The starting design is a 76-residue minibinder with three helices, and the modelling cannot place it on its target with any confidence. That target is the decarboxylase tpcK from leotiomyceta, possibly just one domain of it.

Target sequence: MGESSRKPSRYLCLTICGYRKPGMSEEDYRRYMTEVSAPMTKDLMVKYGVKRWTMVHNTTATRALMAELCDSQMTNVVDFDCFSQVVFESLEDYKRMKQDPWYKEHLFHDHENFADTKKSMMTIGWIEEFVRQGVAVDGMDN

Starting binder: SLSARVRRLEREARADAAARAAESAAEDDDDGSSSESERIFAYRAMLLRLKQKLQKQGVSEEEIFEIFRYVERENQ

Here is the predicted structure of the unmutated complex.
């Protein structure tokens, strides 16, 4: 059997498991992030080579949907409010973005307006993609 | 002048953000969000609208950055 022609991913994914600011409703949290925070940030991410940035908002309605999917093999569900993923090739580019004056002046402290930063968690890993918009793929590049 | 132009665009951005907020309020359940949170949202939404207006006029990233520093000093 020959080697697969599929290459391992060379893209990193930073995942932030976010909790909303104490006292903030889930609707205000989602609205702030989608209507203010992300639109203020996305141009800078493109400038520094971010390939993808997505957010998954865990709301009361979607937690009810999650309960329909639980079974005896998988019973544990998470409790964070947002699952934010940033995909990039270069950790050094991402670090340079965080040193950009725009980030420091307008984005760094903006997290305090919507996030419980003491509770939120982060991880970084290799992203693998197998289906994109309904089509089977062999990686992040097209 | 740059200062007069920026103040005009800032006023327009505030009006646009307020009009959008009025549209959302007609659809929202008002469940008692804090007034501090509402003030922060309104200010940041105005800044976003100002950024968008400056981008439409072809203002560079560097100039927008300096304009925002000017606007924030004026609002202290």
């Amino acid at each position: 059997m020959g080697e697969s022609s599929r290459k391992p991913s060379r893209y990193l994914c930073l995942t932030i498991c976010g909790y909303r600011k104490p006292g903030m409703s889930e609707e205000d949290y989602r609205r702030y992030m989608t209507e203010v925070s992300a639109p203020m940030t996305k141009d800078l991410m493109v400038k520094y080579g971010v390939k993808r940035w997505t957010m998954v908002h865990n709301t009361t309605a979607t937690r009810a949907l999650m309960a329909e999917l639980c079974d005896s093999q998988m019973t544990n569900v998470v409790d964070f409010d947002c699952f934010s993923q940033v995909v990039f090739e270069s950790l050094e580019d991402y670090k340079r973005m965080k040193q950009d004056p725009w980030y420091k002046e307008h984005l760094f402290h903006d997290h305090e307006n919507f996030a419980d930063t003491k509770k939120s968690m982060m991880t970084i890993g290799w992203i693998e993609e197998f289906v994109r918009q309904g089509v089977a793929v062999d990686g992040m590049d097209n | 002048s740059l200062s007069a132009r920026v103040r005009r665009l800032e006023r327009e951005a505030r009006a646009d953000a307020a009009a959008r907020a009025a549209e959302s309020a007609a659809e929202d359940d008002d469940d008692g969000s804090s007034s501090e949170s509402e003030r922060i949202f309104a200010y940041r939404a105005m800044l976003l609208r100002l950024k968008q207006k400056l981008q439409k006029q072809g203002v560079s990233e560097e100039e927008i950055f300096e304009i925002f520093r000017y606007v924030e000093r004026e609002n202290q």

None of these binders has been made or tested, and all structures and binding effects are predictions. Each mutant is built on, and compared with, the best design so far, which I call the working design. Replacements are always in the binder.

## Mutant 1: I40K and L48Y

Two aliphatic residues on helix 2 change, one to lysine and one to tyrosine. Without a reliable starting pose, their original partners are unknown. Seemingly, this mutant's predicted affinity is lower than that of the starting design. It cannot be placed reliably either, so no contact explains the drop, and neither replacement can be blamed alone. Both are discarded.

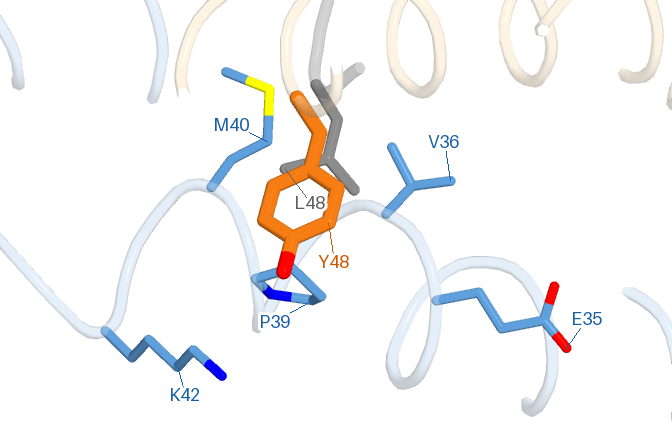
L48Y near target E35, V36, P39, M40 and K42, with the old side chain in gray, the new one in orange and target residues in blue. In every panel, a dashed line is a polar contact in that particular model; the text counts only contacts that most of the models share.

## Mutant 2: R44L and F68Y

R44L removes a positive charge from helix 2, and F68Y adds a hydroxyl to a ring on helix 3. Again, the old contacts are unknown. The computed call: worse. The pose remains uncertain and the two effects cannot be separated, so the starting design stays.

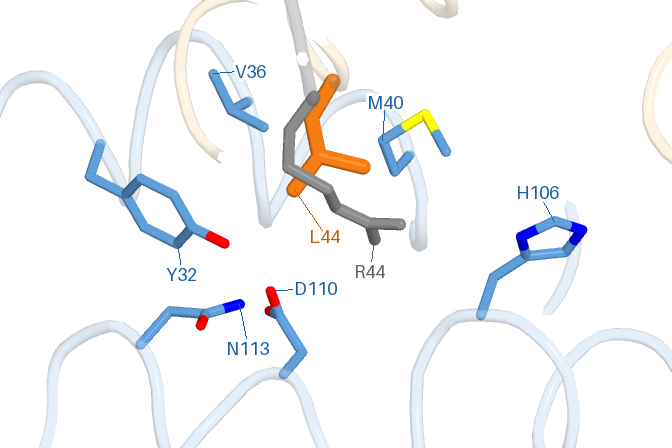
R44L with target Y32, V36, M40, H106, D110 and N113.

## Mutant 3: E38R

This reverses a charge on helix 2, where the glutamate has no assignable partner. Our model suggests that E38R enhances recognition of the target. The binder now has a credible pose, in which R38 forms a salt bridge with target D28. A glutamate here would probably be repelled by that aspartate, so the replacement plausibly turns repulsion into attraction. E38R enters the working design.

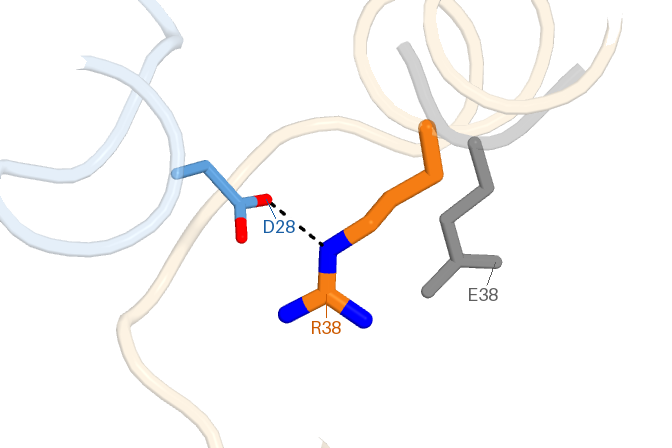
E38R with target D28.

## Mutant 4: L47I

L47, on helix 2, only grazes target M40, and isoleucine is its isomer. Judged against the working design, the mutant's predicted hold on the target is looser. I47 brushes target M40 and H106. Elsewhere, binder S33 loses its hydrogen bonding to target S25, although binder D28 also moves away from the like-charged target E27. Isoleucine branches closer to the backbone and suits helices less well, which may shift how the binder sits. L47 stays.

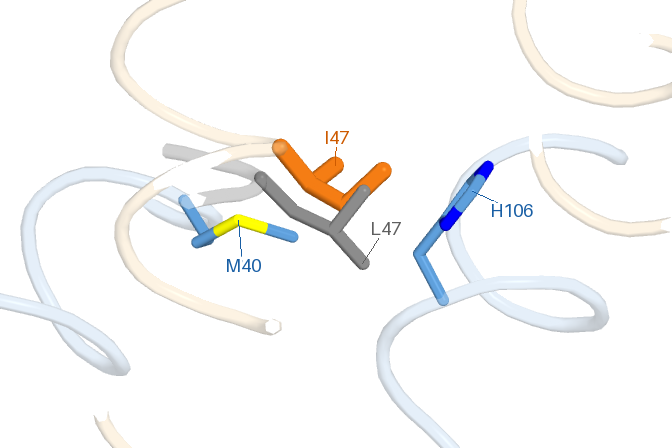
L47I with target M40 and H106.

## Mutant 5: S24I

S24, on helix 1, lies against target R31 and hydrogen bonds to it. With isoleucine there, the predicted affinity is higher than the working design's. I24 gives up the hydrogen bond but still rests on R31, and probably covers the arginine's hydrocarbon stem better.

Other contacts shift too. Binder R38 settles against target D28, though also near the positive R31, and binder F41 moves from target D28 to E35. Hydrogen bonds from binder S34 to target G23 and from binder R44 to target Y32 disappear. The gain may therefore be more than local. S24I is carried forward.

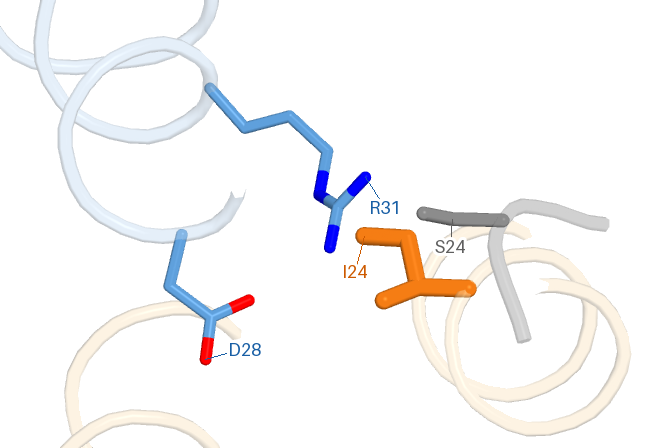
S24I with target D28 and R31.

## Mutant 6: I40S

I40, on helix 2, leans against target N113, and serine is smaller and polar. The computed call: far worse. S40 hydrogen bonds to N113 and binder R44 regains its bond to target Y32, while binder F41 loses contact with target E35. The new bonds apparently cannot make up for the lost nonpolar bulk, perhaps because water already satisfies those polar groups in the unbound proteins. I40 stays.

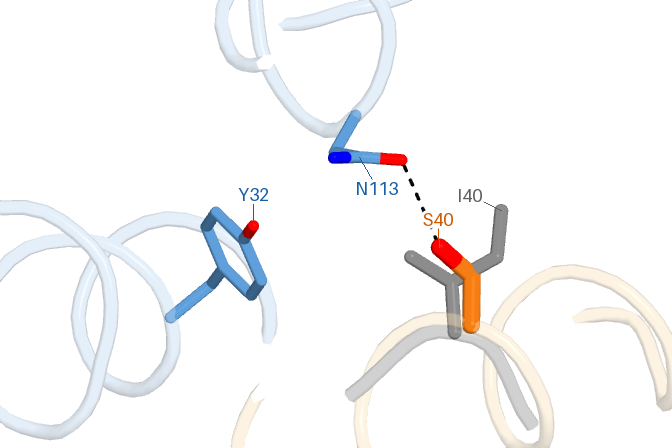
I40S with target Y32 and N113.

## Mutant 7: R44T

R44, on helix 2, lies against target Y32, hydrogen bonds to the backbone of H106 and forms a salt bridge with D110. Our model suggests that R44T hinders recognition of the target. Threonine contacts target Y32 and V36 but makes neither polar link. Binder I40 gains contact with target Y32, and binder K51 and F68 both reach target M40. These additions probably count for less than the arginine's reach and charge. R44 is retained.

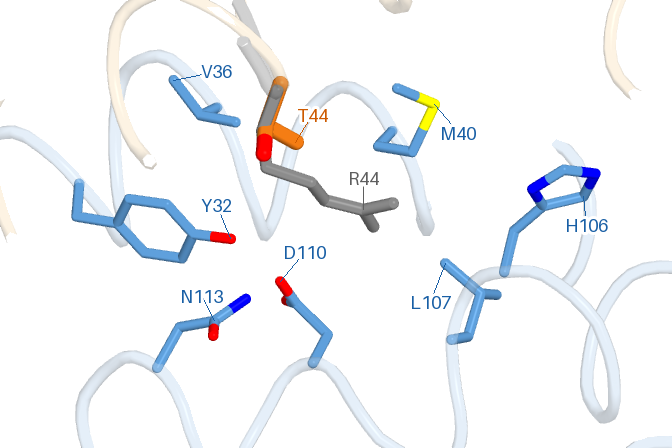
R44T with target residues including Y32, V36, H106 and D110.

## Mutant 8: I24Q

The isoleucine resting on target R31 becomes a longer, polar glutamine. Against the working design, the modelled hold is looser. Q24 still touches R31 and adds a hydrogen bond to target E35. The bonds from binder S34 and R44 that vanished with S24I return, while binder F41 comes away from E35. Nonpolar packing at position 24, with the seating that accompanies it, seems worth more than these hydrogen bonds. I24 remains.

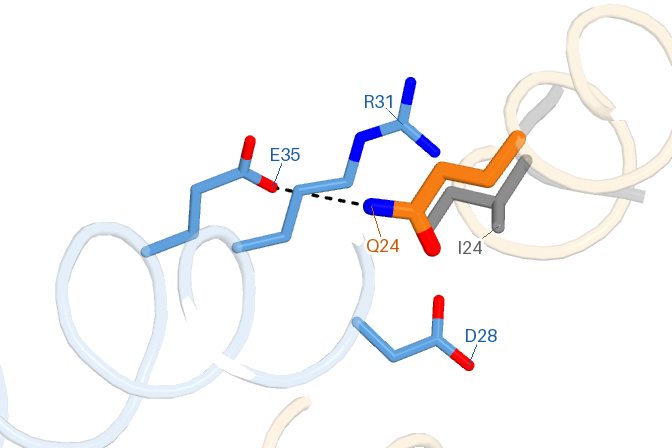
I24Q with target D28, R31 and E35.

## Mutant 9: S37D and F65R

S37, on helix 2, makes only glancing contact with target M24. F65, on helix 3, lies across target P101, W102 and E105. The double mutant's predicted affinity comes out higher than the working design's.

D37 forms a salt bridge with target K21 and sits more fully on M24. R65 keeps the contacts with P101 and W102, and binder E72 is no longer close to the like-charged target E105. Better charge matching is a reasonable explanation, though the credit cannot be divided between the replacements. Both are carried forward.

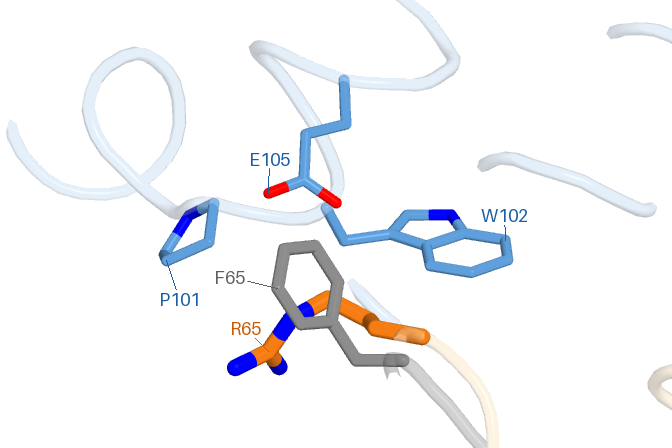
F65R with target P101, W102 and E105.

## Mutant 10: L48Q and E61A

L48, on helix 2, covers target P39 and M40, while E61, on helix 3, forms a salt bridge with target K47. The computed call: far worse. The binder no longer has a dependable pose, so there are no new contacts to read. Giving up a hydrophobic contact and a charge pair together probably removes too much support, but their shares are unknown. Neither replacement is kept.

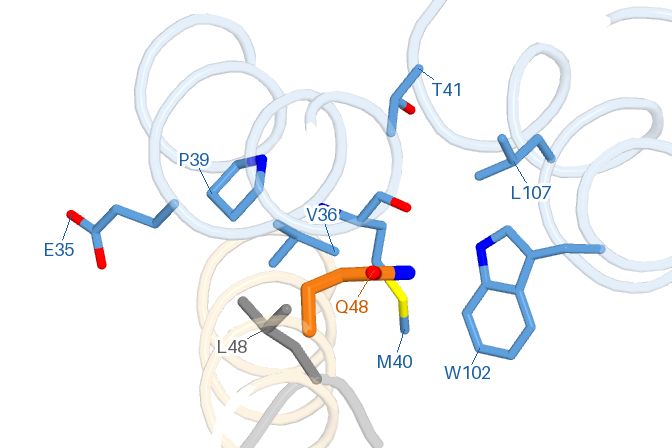
L48Q, overlaid on the working design's pose, with target residues including V36, P39, M40 and W102.

## Mutant 11: I40S and F68N

I40 touches target N113, and F68, on helix 3, sits against target W102 and H106. Both become smaller and polar. Our model suggests that the pair severely hinders recognition, and the mutant cannot be placed with confidence. Lost nonpolar packing is the likely cause. Since I40S alone is very costly in mutant 6, this says little about F68N. Both are dropped.

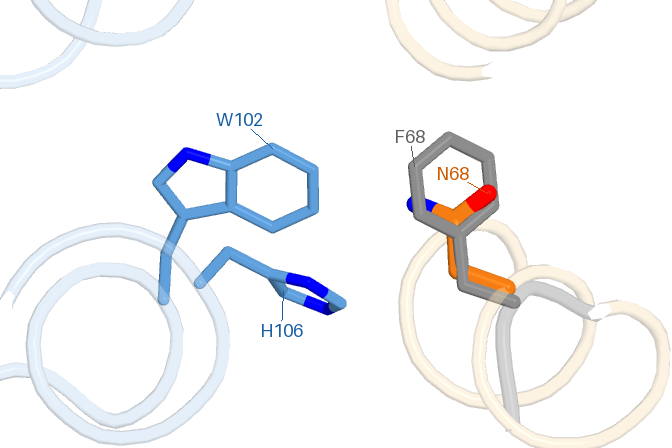
F68N, overlaid on the working design's pose, with target W102 and H106.

## Mutant 12: F68L

The phenylalanine against target W102 and H106 now becomes leucine. Judged against the working design, the predicted hold is firmer. L68 touches the same residues, so the contacts do not explain the gain. A smaller side chain that is still hydrophobic may simply fit more comfortably beside those rings. F68L joins the working design.

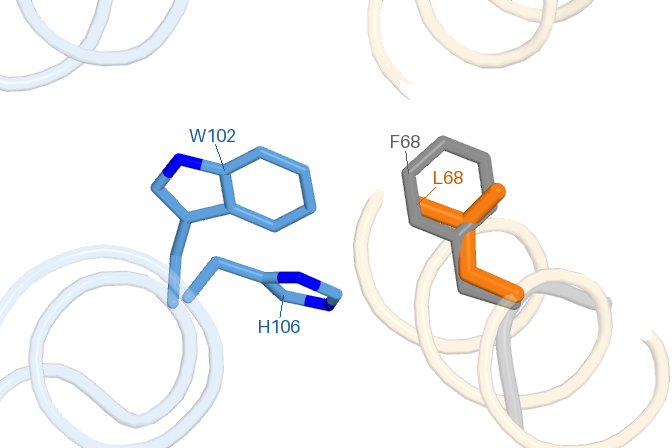
F68L with target W102 and H106.

## Mutant 13: I24S

This restores the starting serine where I24 meets target R31. The mutant's computed affinity is lower than the working design's. S24 still contacts R31, this time without a hydrogen bond. Isoleucine has now outranked both serine and glutamine, which supports a preference for nonpolar surface here. I24 is kept.

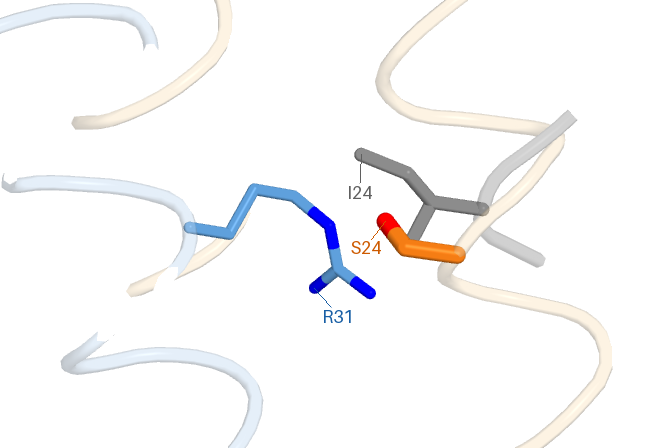
I24S with target R31.

## Mutant 14: E61W

E61, the salt bridge partner of target K47, becomes a large aromatic residue. The computed call: worse. W61 lies against target D43 and W102, but the charge pair is gone. That pairing seems more valuable than the extra packing, and E61 stays.

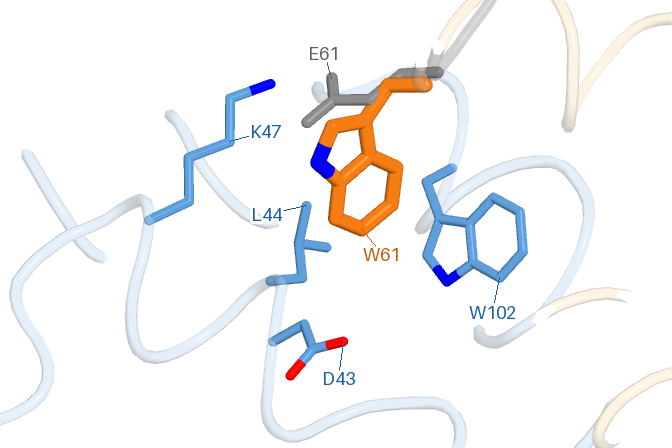
E61W with target D43, L44, K47 and W102.

## Mutant 15: I40S

Serine again replaces the isoleucine beside target N113, now in a design carrying D37, R65 and L68. Our model suggests that it greatly hinders recognition. This time no trustworthy pose emerges, so the gains elsewhere apparently do not relieve the need for packing at position 40. The working design is unchanged.

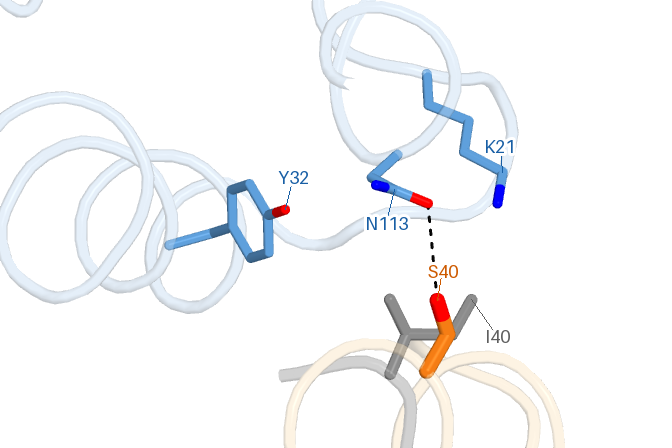
I40S with target K21, Y32 and N113.

## Mutant 16: E72L

E72, on helix 3, just skims target H106, and leucine removes its charge. Compared with the working design, the modelled hold is looser. L72 makes the same marginal contact, so the interface offers no clear explanation. The leucine may find too little surface to bury itself against. E72 remains.

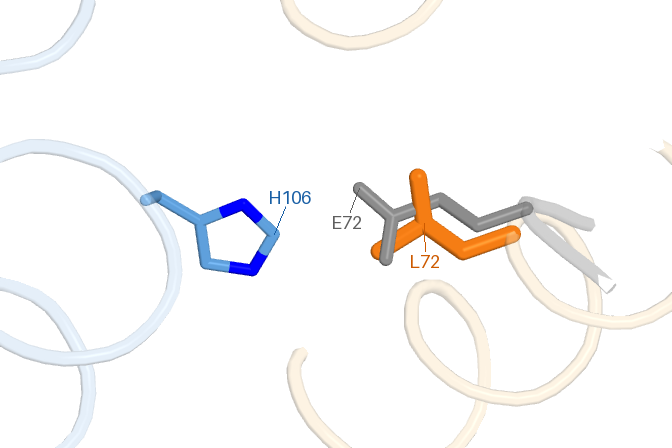
E72L with target H106.

## Mutant 17: R44M

Methionine, long but uncharged, replaces the arginine that engages target Y32, D110 and the backbone of H106. The predicted affinity is far lower than the working design's. M44 lies against target Y32 and M40, with no salt bridge or hydrogen bond. Threonine and methionine both preserve the Y32 contact and both lose, which points to arginine's charged end as the important part. R44 stays.

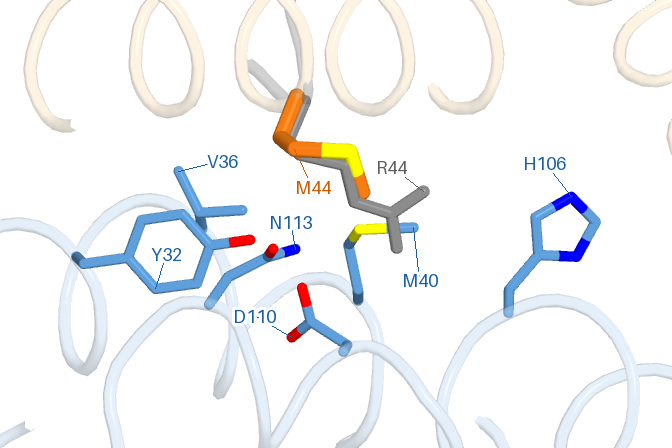
R44M with target Y32, V36, M40, H106, D110 and N113.

## Mutant 18: A45Y

A45, on helix 2, scarcely reaches target V36, and tyrosine is much larger. The computed call: better. Y45 makes full contact with V36, probably covering nonpolar surface that alanine leaves open. A45Y is carried forward.

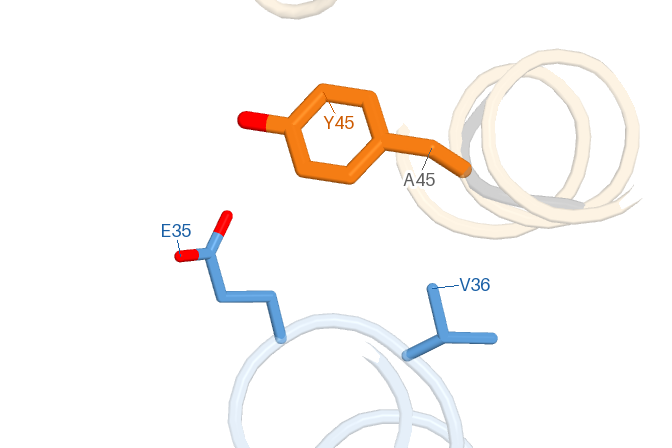
A45Y with target E35 and V36.

## What the predictions favor

The best design overall is mutant 18, which carries S24I, S37D, E38R, A45Y, F65R and F68L. It is predicted to bind far better than the starting design, and its interface is modelled with confidence.

Final binder: SLSARVRRLEREARADAAARAAEIAAEDDDDGSSSEDRRIFAYRYMLLRLKQKLQKQGVSEEEIREILRYVERENQ

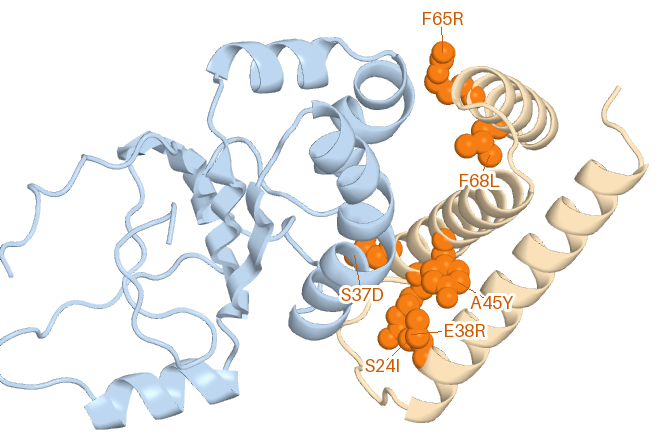
The whole final complex, with the target in pale blue, the binder in pale orange and side chains that differ from the start as orange spheres.

Helix 2 carries the core of the interface. The predictions most strongly favor isoleucine at 40, against target N113, and arginine at 44, reaching target D110 and the H106 backbone. They also prefer tyrosine to alanine at 45, over target V36. Binder F41 spans target R31, Y32, E35 and V36, and binder L48 covers P39 and M40, though neither is varied alone. On the flanking helices, aliphatic side chains do best: isoleucine at 24 against target R31, and leucine at 68 against target W102 and H106.

Around this core, the predictions favor complementary charges, most clearly R38 for target D28 and E61 for target K47. D37, facing target K21, and R65, on target P101 and W102, are supported only as a pair. The final model also pairs binder R20, D28, K51 and R69 with target E35, R31, D43 and E105, respectively, though no mutant probes these.

The predictions argue against serine at 40, polar residues at 24, an uncharged residue at 44 or 61, isoleucine at 47 and leucine at 72. In this series, trading nonpolar packing for a hydrogen bond, or a salt bridge for more packing, consistently lowers predicted binding.